The target is an iron-containing alcohol dehydrogenase from Actinomycetes.

Target sequence: MKDFHPHGYPGGEPMVPHGMAVALTAPEAFRFTFEADPARHLRAAELLDPSAATPDEPAEFLPGVLTALMRDVGIPNGIGGVGYAEADVPALVEGAMKQQRLLTTSPRPVREEDIAGILTRSLALW

Starting minibinder: GKRKLSLEQRERLFEILIGAASNDAEGRLVRAFANPLSSEEEPEEEYISSEEAFEEAERYLASQ

Predicted structure:
């Protein structure tokens, strides 16, 4: 965990390490993409925690296993845990919208409101 | 029965499945969200597929 700074803070070093940024946004992104390949998500969740019970809502399995692990290892609770707040979500959405090279390959069509929902839900993962 | 993985094992599987697989279509979506949080440039784009990541995770578990 590197030093944290609010969004917009200048510097040559990343405010959140890239691997951490991936970790903090992945659970809600995967909740969104579950319907594109449910079997893949269920397999990943089972591999990560063979002892976990499959929840009533299958789309929650992988996000739940990921967040339980993140909590157990002491990773910050969502992007709120590294200092972002709901007020920051519009700027984060704008930044994500600029990533068109990555967005156009999404396994589901993704709209700006989907991005906003994913980032908002990522503010706290548990 | 079902085995309980150690914390270290779960951390390694997390890194393998999320970090390595993040570069296929689904992983690219996650990177789109992650990049605004990090000012670092992305790693090279030649990454393994999620199927290769599952195989690597299984090999890791077998080696434990």

Every structure and binding outcome here comes from a model, not from a measurement.

We begin by mutating the binder's arginine 3 to glutamate, and predicted affinity decreases. Arg3 sits in the opening loop, only grazing the target's Pro50 and Ser51, yet with glutamate the model finds no reliable binding arrangement. So light a contact hardly explains the loss.

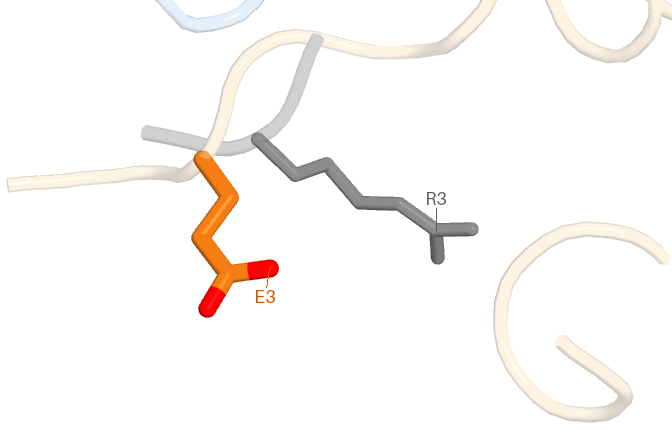
Arginine 3 to glutamate, with no target residue near enough to draw; close-ups show old side chains in gray, new ones in orange and target residues in blue. Here and below, any dashes link polar atoms that lie close in one sampled model; the text counts only contacts that most of the models share.

Next, glutamate 40 to valine leaves predicted affinity about level. Either side chain at this loop position just brushes the target's His18, so the charge seems to matter little. The starting design remains the incumbent, our best so far.

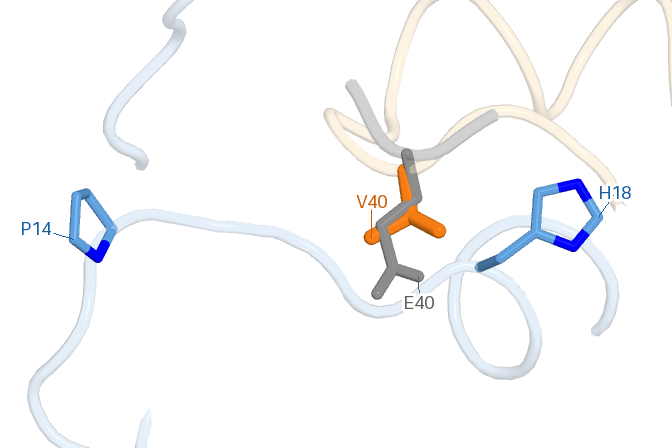
Glutamate 40 to valine, with the target's Pro14 and His18.

With proline 43 to glutamate, in the same loop, predicted affinity holds steady. The proline skims the target's His18, while the glutamate finds no lasting partner. That glancing contact appears dispensable.

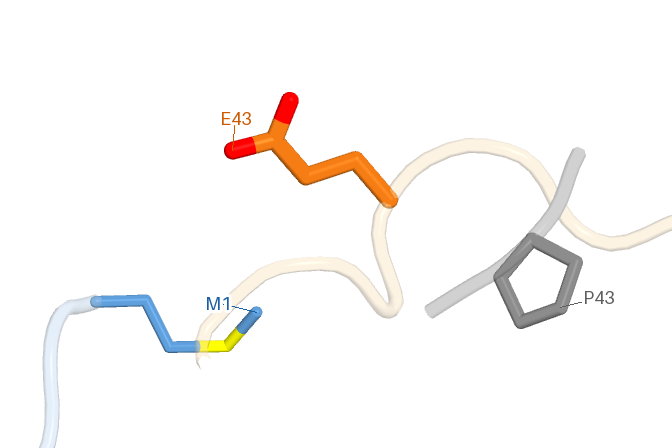
Proline 43 to glutamate, with the target's Met1.

Mutate lysine 2 to glutamate, and predicted affinity decreases. In the opening loop, Lys2 rests against the target's Pro50 and Ser51; the mutant cannot be placed with confidence. Reversing the charge may be responsible, although the lysine has no salt bridge to lose.

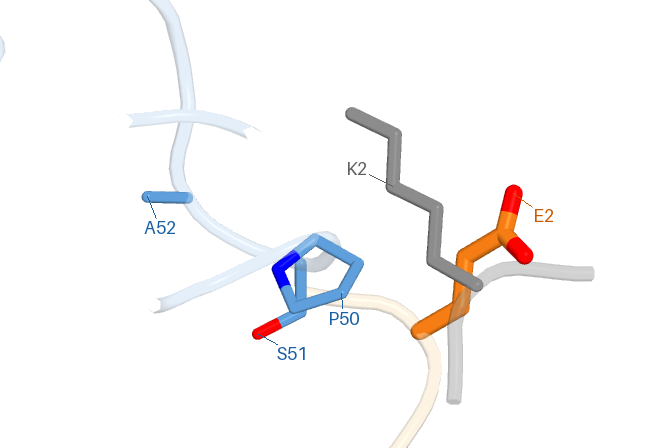
Lysine 2 to glutamate, overlaid on the incumbent's pose, with the target's Pro50, Ser51 and Ala52.

Leucine 5 to tyrosine makes little difference to predicted affinity. Both side chains reach from the opening loop to the target's Pro50, whose ring suits an aliphatic or an aromatic neighbor. New contacts elsewhere, including a hydrogen bond from the binder's Ser38 to the backbone of the target's His18, bring no clear benefit.

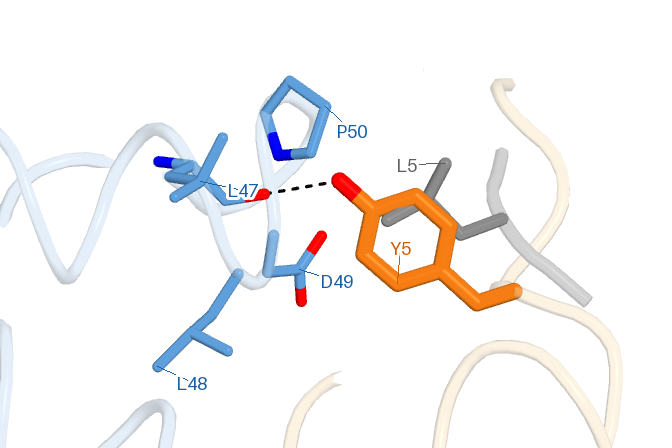
Leucine 5 to tyrosine, with the target's Leu47, Leu48, Asp49 and Pro50.

Now we take arginine 3 to lysine, and predicted affinity decreases. The arginine's faint contact with the target's Pro50 and Ser51 again gives way to an uncertain pose. Lysine keeps the positive charge, so charge alone cannot explain this position's sensitivity.

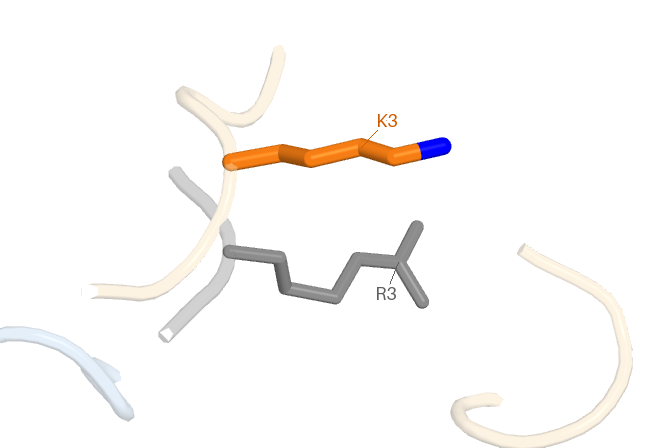
Arginine 3 to lysine, overlaid on the incumbent's pose, with no target residue near enough to draw.

On changing alanine 34 to glutamine, in the binder's second helix, we see predicted affinity decrease. The alanine's methyl group nestles against the target's Ala21 and Val22, whereas the mutant has no dependable docking position. A longer, polar side chain probably fits poorly against that close, nonpolar surface.

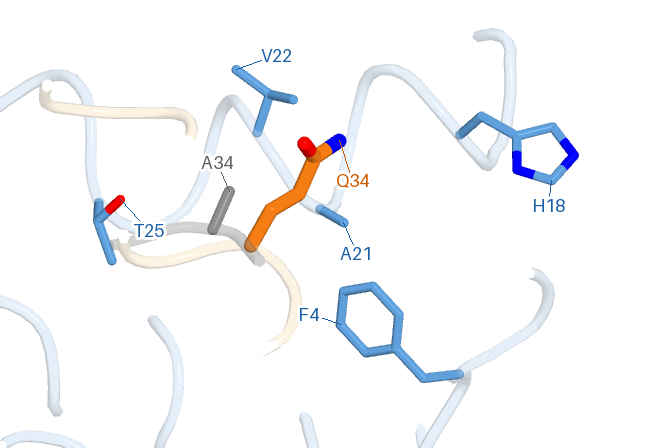
Alanine 34 to glutamine, with the target's Phe4, His18, Ala21, Val22 and Thr25.

The next mutant combines arginine 10 to tryptophan, arginine 28 to lysine and serine 50 to glutamate, and predicted affinity is essentially unchanged. In the first helix, Trp10 gives up a salt bridge with the target's Asp72 but spreads from Leu69 onto Leu66, Met70, Val73 and Ile75. In the second, Lys28 keeps the arginine's contacts with the target's Leu102 and Thr105. In the third, Glu50 still touches the target's Arg40, but loses the serine's hydrogen bond to it and approaches the like-charged target Asp37. Gains and losses may cancel, and we keep the incumbent.

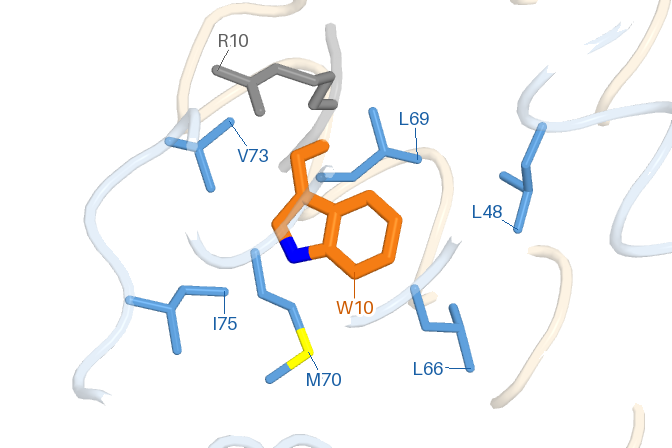
Arginine 10 to tryptophan, with the target's Leu48, Leu66, Leu69, Met70, Val73 and Ile75.

Glutamate 51 to proline leaves predicted affinity roughly where it was. Neither residue makes lasting contact with the target. Proline can disrupt a helix, but this spot in the third helix seems to tolerate it.

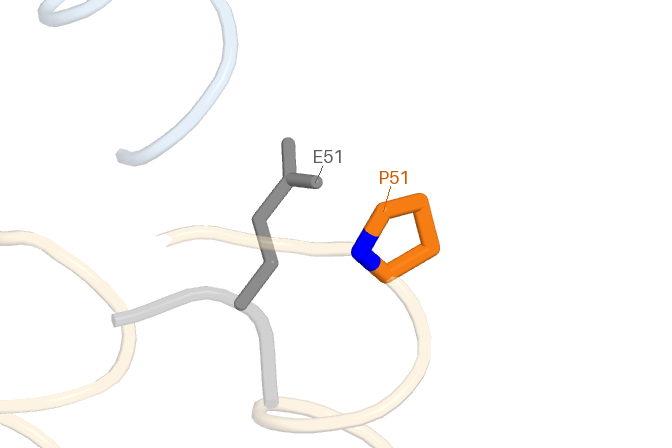
Glutamate 51 to proline, with no target residue near enough to draw.

When we combine arginine 3 to asparagine, valine 30 to glycine and glutamate 42 to serine, predicted affinity decreases. No convincing complex emerges. Val30, in the second helix, lies against the target's Val22, Ala26 and Phe30, and glycine removes that side chain while favoring helices less. Serine cannot replace the salt bridge from the binder's loop residue Glu42 to the target's Arg101, and position 3 is already known to be sensitive. Any of these could contribute.

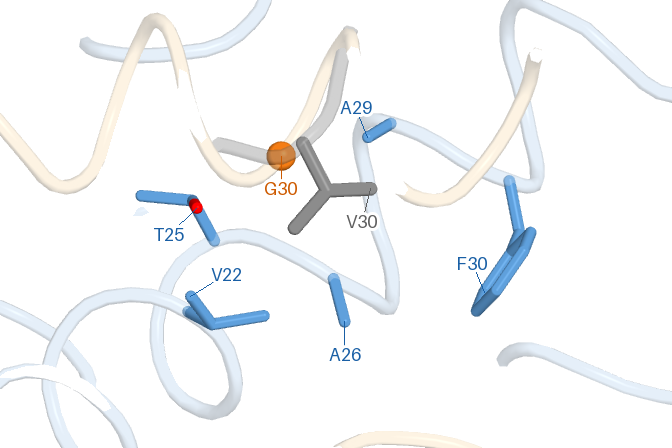
Valine 30 to glycine, with the target's Val22, Thr25, Ala26, Ala29 and Phe30.

Now phenylalanine 14 to tyrosine, in the first helix: predicted affinity increases sharply. The phenylalanine touches the target's Ala23, Leu66, Leu69 and Met70, while the tyrosine keeps only the leucines. The binder's Arg3 also settles against the target's Pro50. No hydrogen bond appears for the added hydroxyl, so the contacts leave this large gain unexplained. This mutant becomes the incumbent.

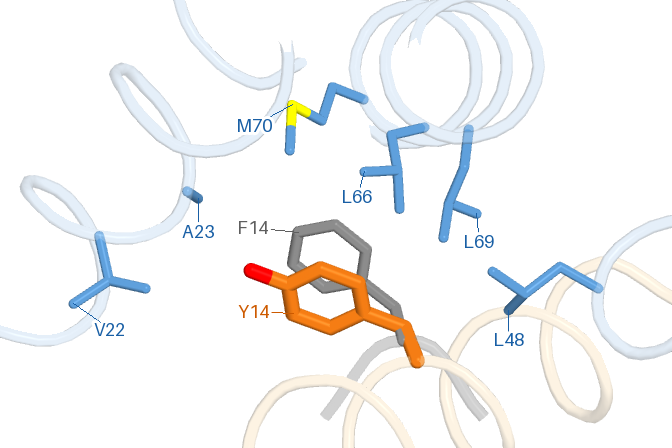
Phenylalanine 14 to tyrosine, with the target's Val22, Ala23, Leu48, Leu66, Leu69 and Met70.

On that background, phenylalanine 54 to alanine makes predicted affinity decrease steeply. From the third helix, the ring covers the target's Arg40, Arg43, Ala44 and Leu47; alanine holds on to none of them. The binder shifts, and its opening loop loses contact with the target's Pro50 and Ser51. The ring therefore looks like an anchor for the whole pose.

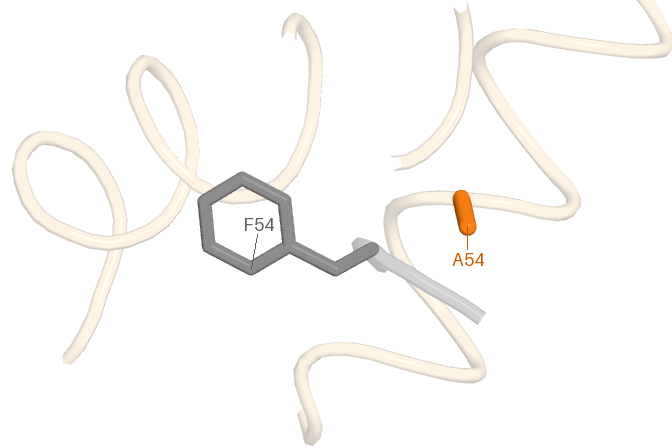
Phenylalanine 54 to alanine, with no target residue near enough to draw.

We then make aspartate 24 to glutamate, glutamate 26 to methionine and arginine 28 to glutamate together, and predicted affinity decreases greatly. In the incumbent, the loop residues Asp24 and Glu26 both form salt bridges with the target's Arg40, and Glu26 hydrogen-bonds to its Thr33 and His41. The binder's Arg28 leans on the target's Leu102 and Thr105. The mutant has no trustworthy pose; disturbing this polar network may hurt, but we cannot single out one mutation.

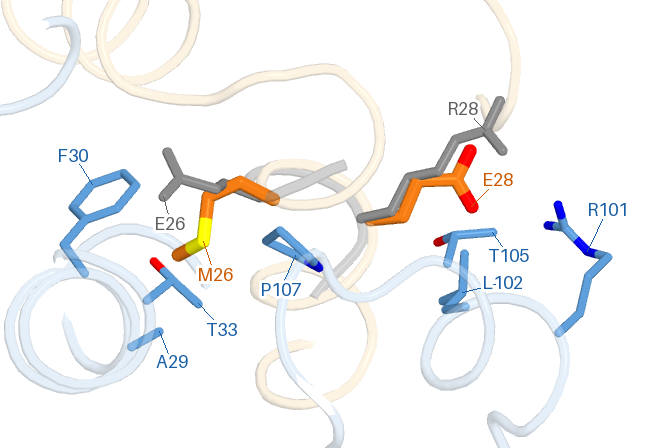
Glutamate 26 to methionine and arginine 28 to glutamate, with the target's Ala29, Phe30, Thr33, Arg101, Leu102, Thr105 and Pro107.

For alanine 32 to arginine, the outcome is a large decrease in predicted affinity. This second-helix alanine tucks against the target's Gln99, Leu102 and Leu103, and with arginine the model cannot settle on a placement. A long, charged side chain likely has too little room there.

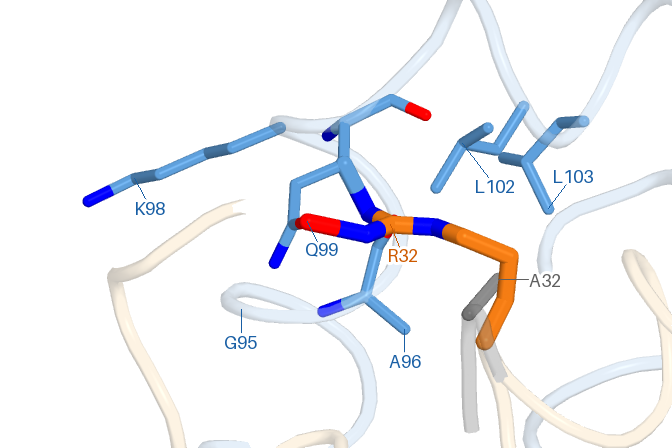
Alanine 32 to arginine, with the target's Gly95, Ala96, Lys98, Gln99, Leu102 and Leu103.

Next door, arginine 31 to tryptophan makes predicted affinity decrease markedly. The arginine lies along the target's Leu102, while the mutant's position on the target is uncertain. Perhaps a flexible chain fits where a broad, rigid ring cannot, even beside a leucine.

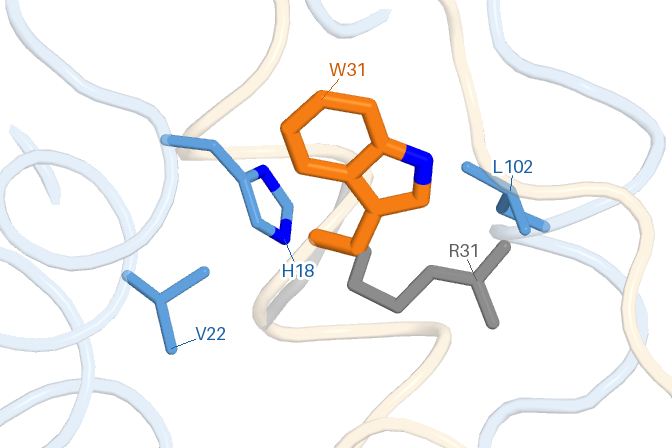
Arginine 31 to tryptophan, with the target's His18, Val22 and Leu102.

With glutamate 26 to phenylalanine, predicted affinity increases. This loop position gives up its hydrogen bonds to the target's Thr33 and His41 and its salt bridge with Arg40. The ring instead sits against the target's Phe30, Arg40 and His41. Aromatic packing may serve this partly nonpolar site better than a charge that must shed water to bind. It also suggests that losing glutamate is not enough to explain the earlier Met26 mutant. Phe26 joins Tyr14 in the incumbent.

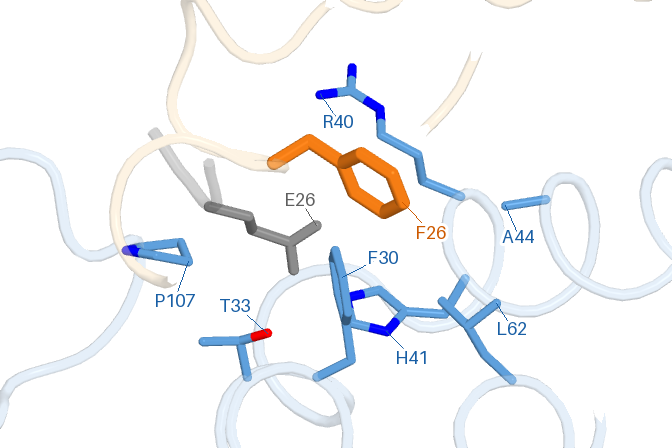
Glutamate 26 to phenylalanine, with the target's Phe30, Thr33, Arg40, His41, Ala44, Leu62 and Pro107.

Combine arginine 28 to isoleucine, phenylalanine 33 to valine and glutamate 45 to aspartate, and predicted affinity increases. In the second helix, Ile28 keeps the contacts with the target's Leu102 and Thr105 while removing a positive charge near its Arg101. The smaller Val33 stays on the target's Thr25, exchanging Ala29, Ile115 and Ile118 for Leu119. Loop position 45 has no stable target contact before or after. Less repulsion and a reseated helix are both plausible reasons, but the credit belongs to the set, which we carry forward whole.

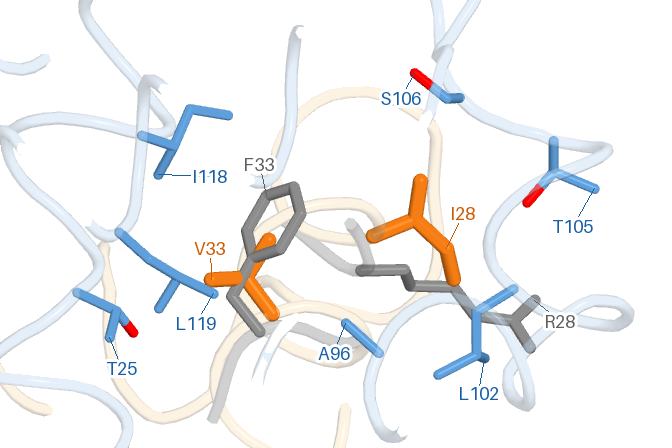
Phenylalanine 33 to valine and arginine 28 to isoleucine, with the target's Thr25, Ala96, Leu102, Thr105, Ser106, Ile118 and Leu119.

Glutamate 11 to valine brings no real change in predicted affinity. This first-helix position trades contact with the target's Val73 for its Met1. One nonpolar partner apparently substitutes for another, and the incumbent stays.

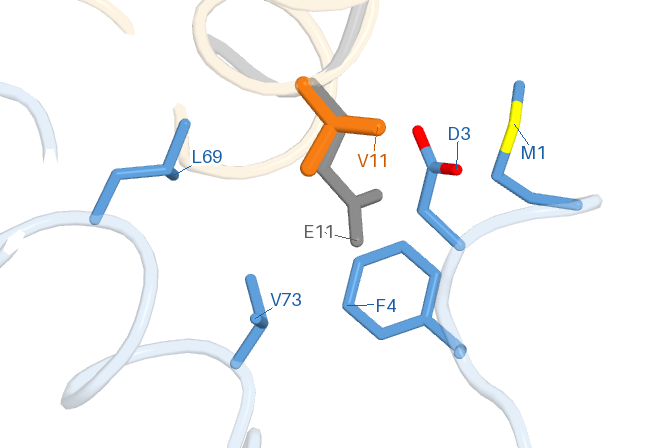
Glutamate 11 to valine, with the target's Met1, Asp3, Phe4, Leu69 and Val73.

The best design overall therefore carries Tyr14, Phe26, Ile28, Val33 and Asp45. Its predicted affinity is far above that of the start, and its interface is modelled with confidence.

Final minibinder: GKRKLSLEQRERLYEILIGAASNDAFGILVRAVANPLSSEEEPEDEYISSEEAFEEAERYLASQ

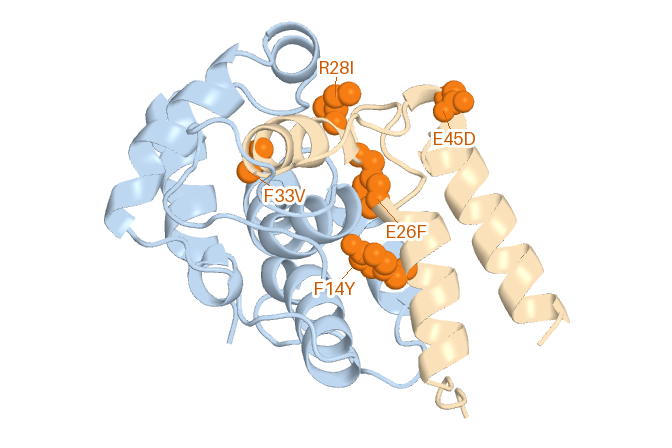
The final complex, with the target in pale blue, the binder in pale orange and side chains that differ from the start as orange spheres.

So what does this target want? The predictions favor a largely nonpolar interface with aromatic side chains at particular binder positions: Tyr14 against the target's Leu66 and Leu69, Phe26 against its Phe30, Arg40 and His41, and Phe54 across its Arg40, Arg43, Ala44 and Leu47. The binder's Leu17 and Ile18 extend that surface, although neither is tested here.

Along the binder's second helix, the predictions favor a close fit. Keep alanine at 32 and 34, and a nonpolar side chain at 30, facing the target's Val22, Ala26 and Phe30. Ile28 and Val33 also belong to the preferred design, though the evidence at 28, 30 and 33 comes only from combined mutations. Around the edges, the modelled complex retains polar links, including binder Arg10 to target Asp72 and binder Ser50 to target Arg40.

The predictions argue against long polar side chains at 32 and 34, tryptophan at 31, and trimming Phe54 to alanine. They also favor keeping Lys2 and Arg3, for reasons the contacts leave unclear. Binder positions 5, 11, 40, 43 and 51 accept the substitutions tried with little change in predicted affinity, making them the likeliest places for variation.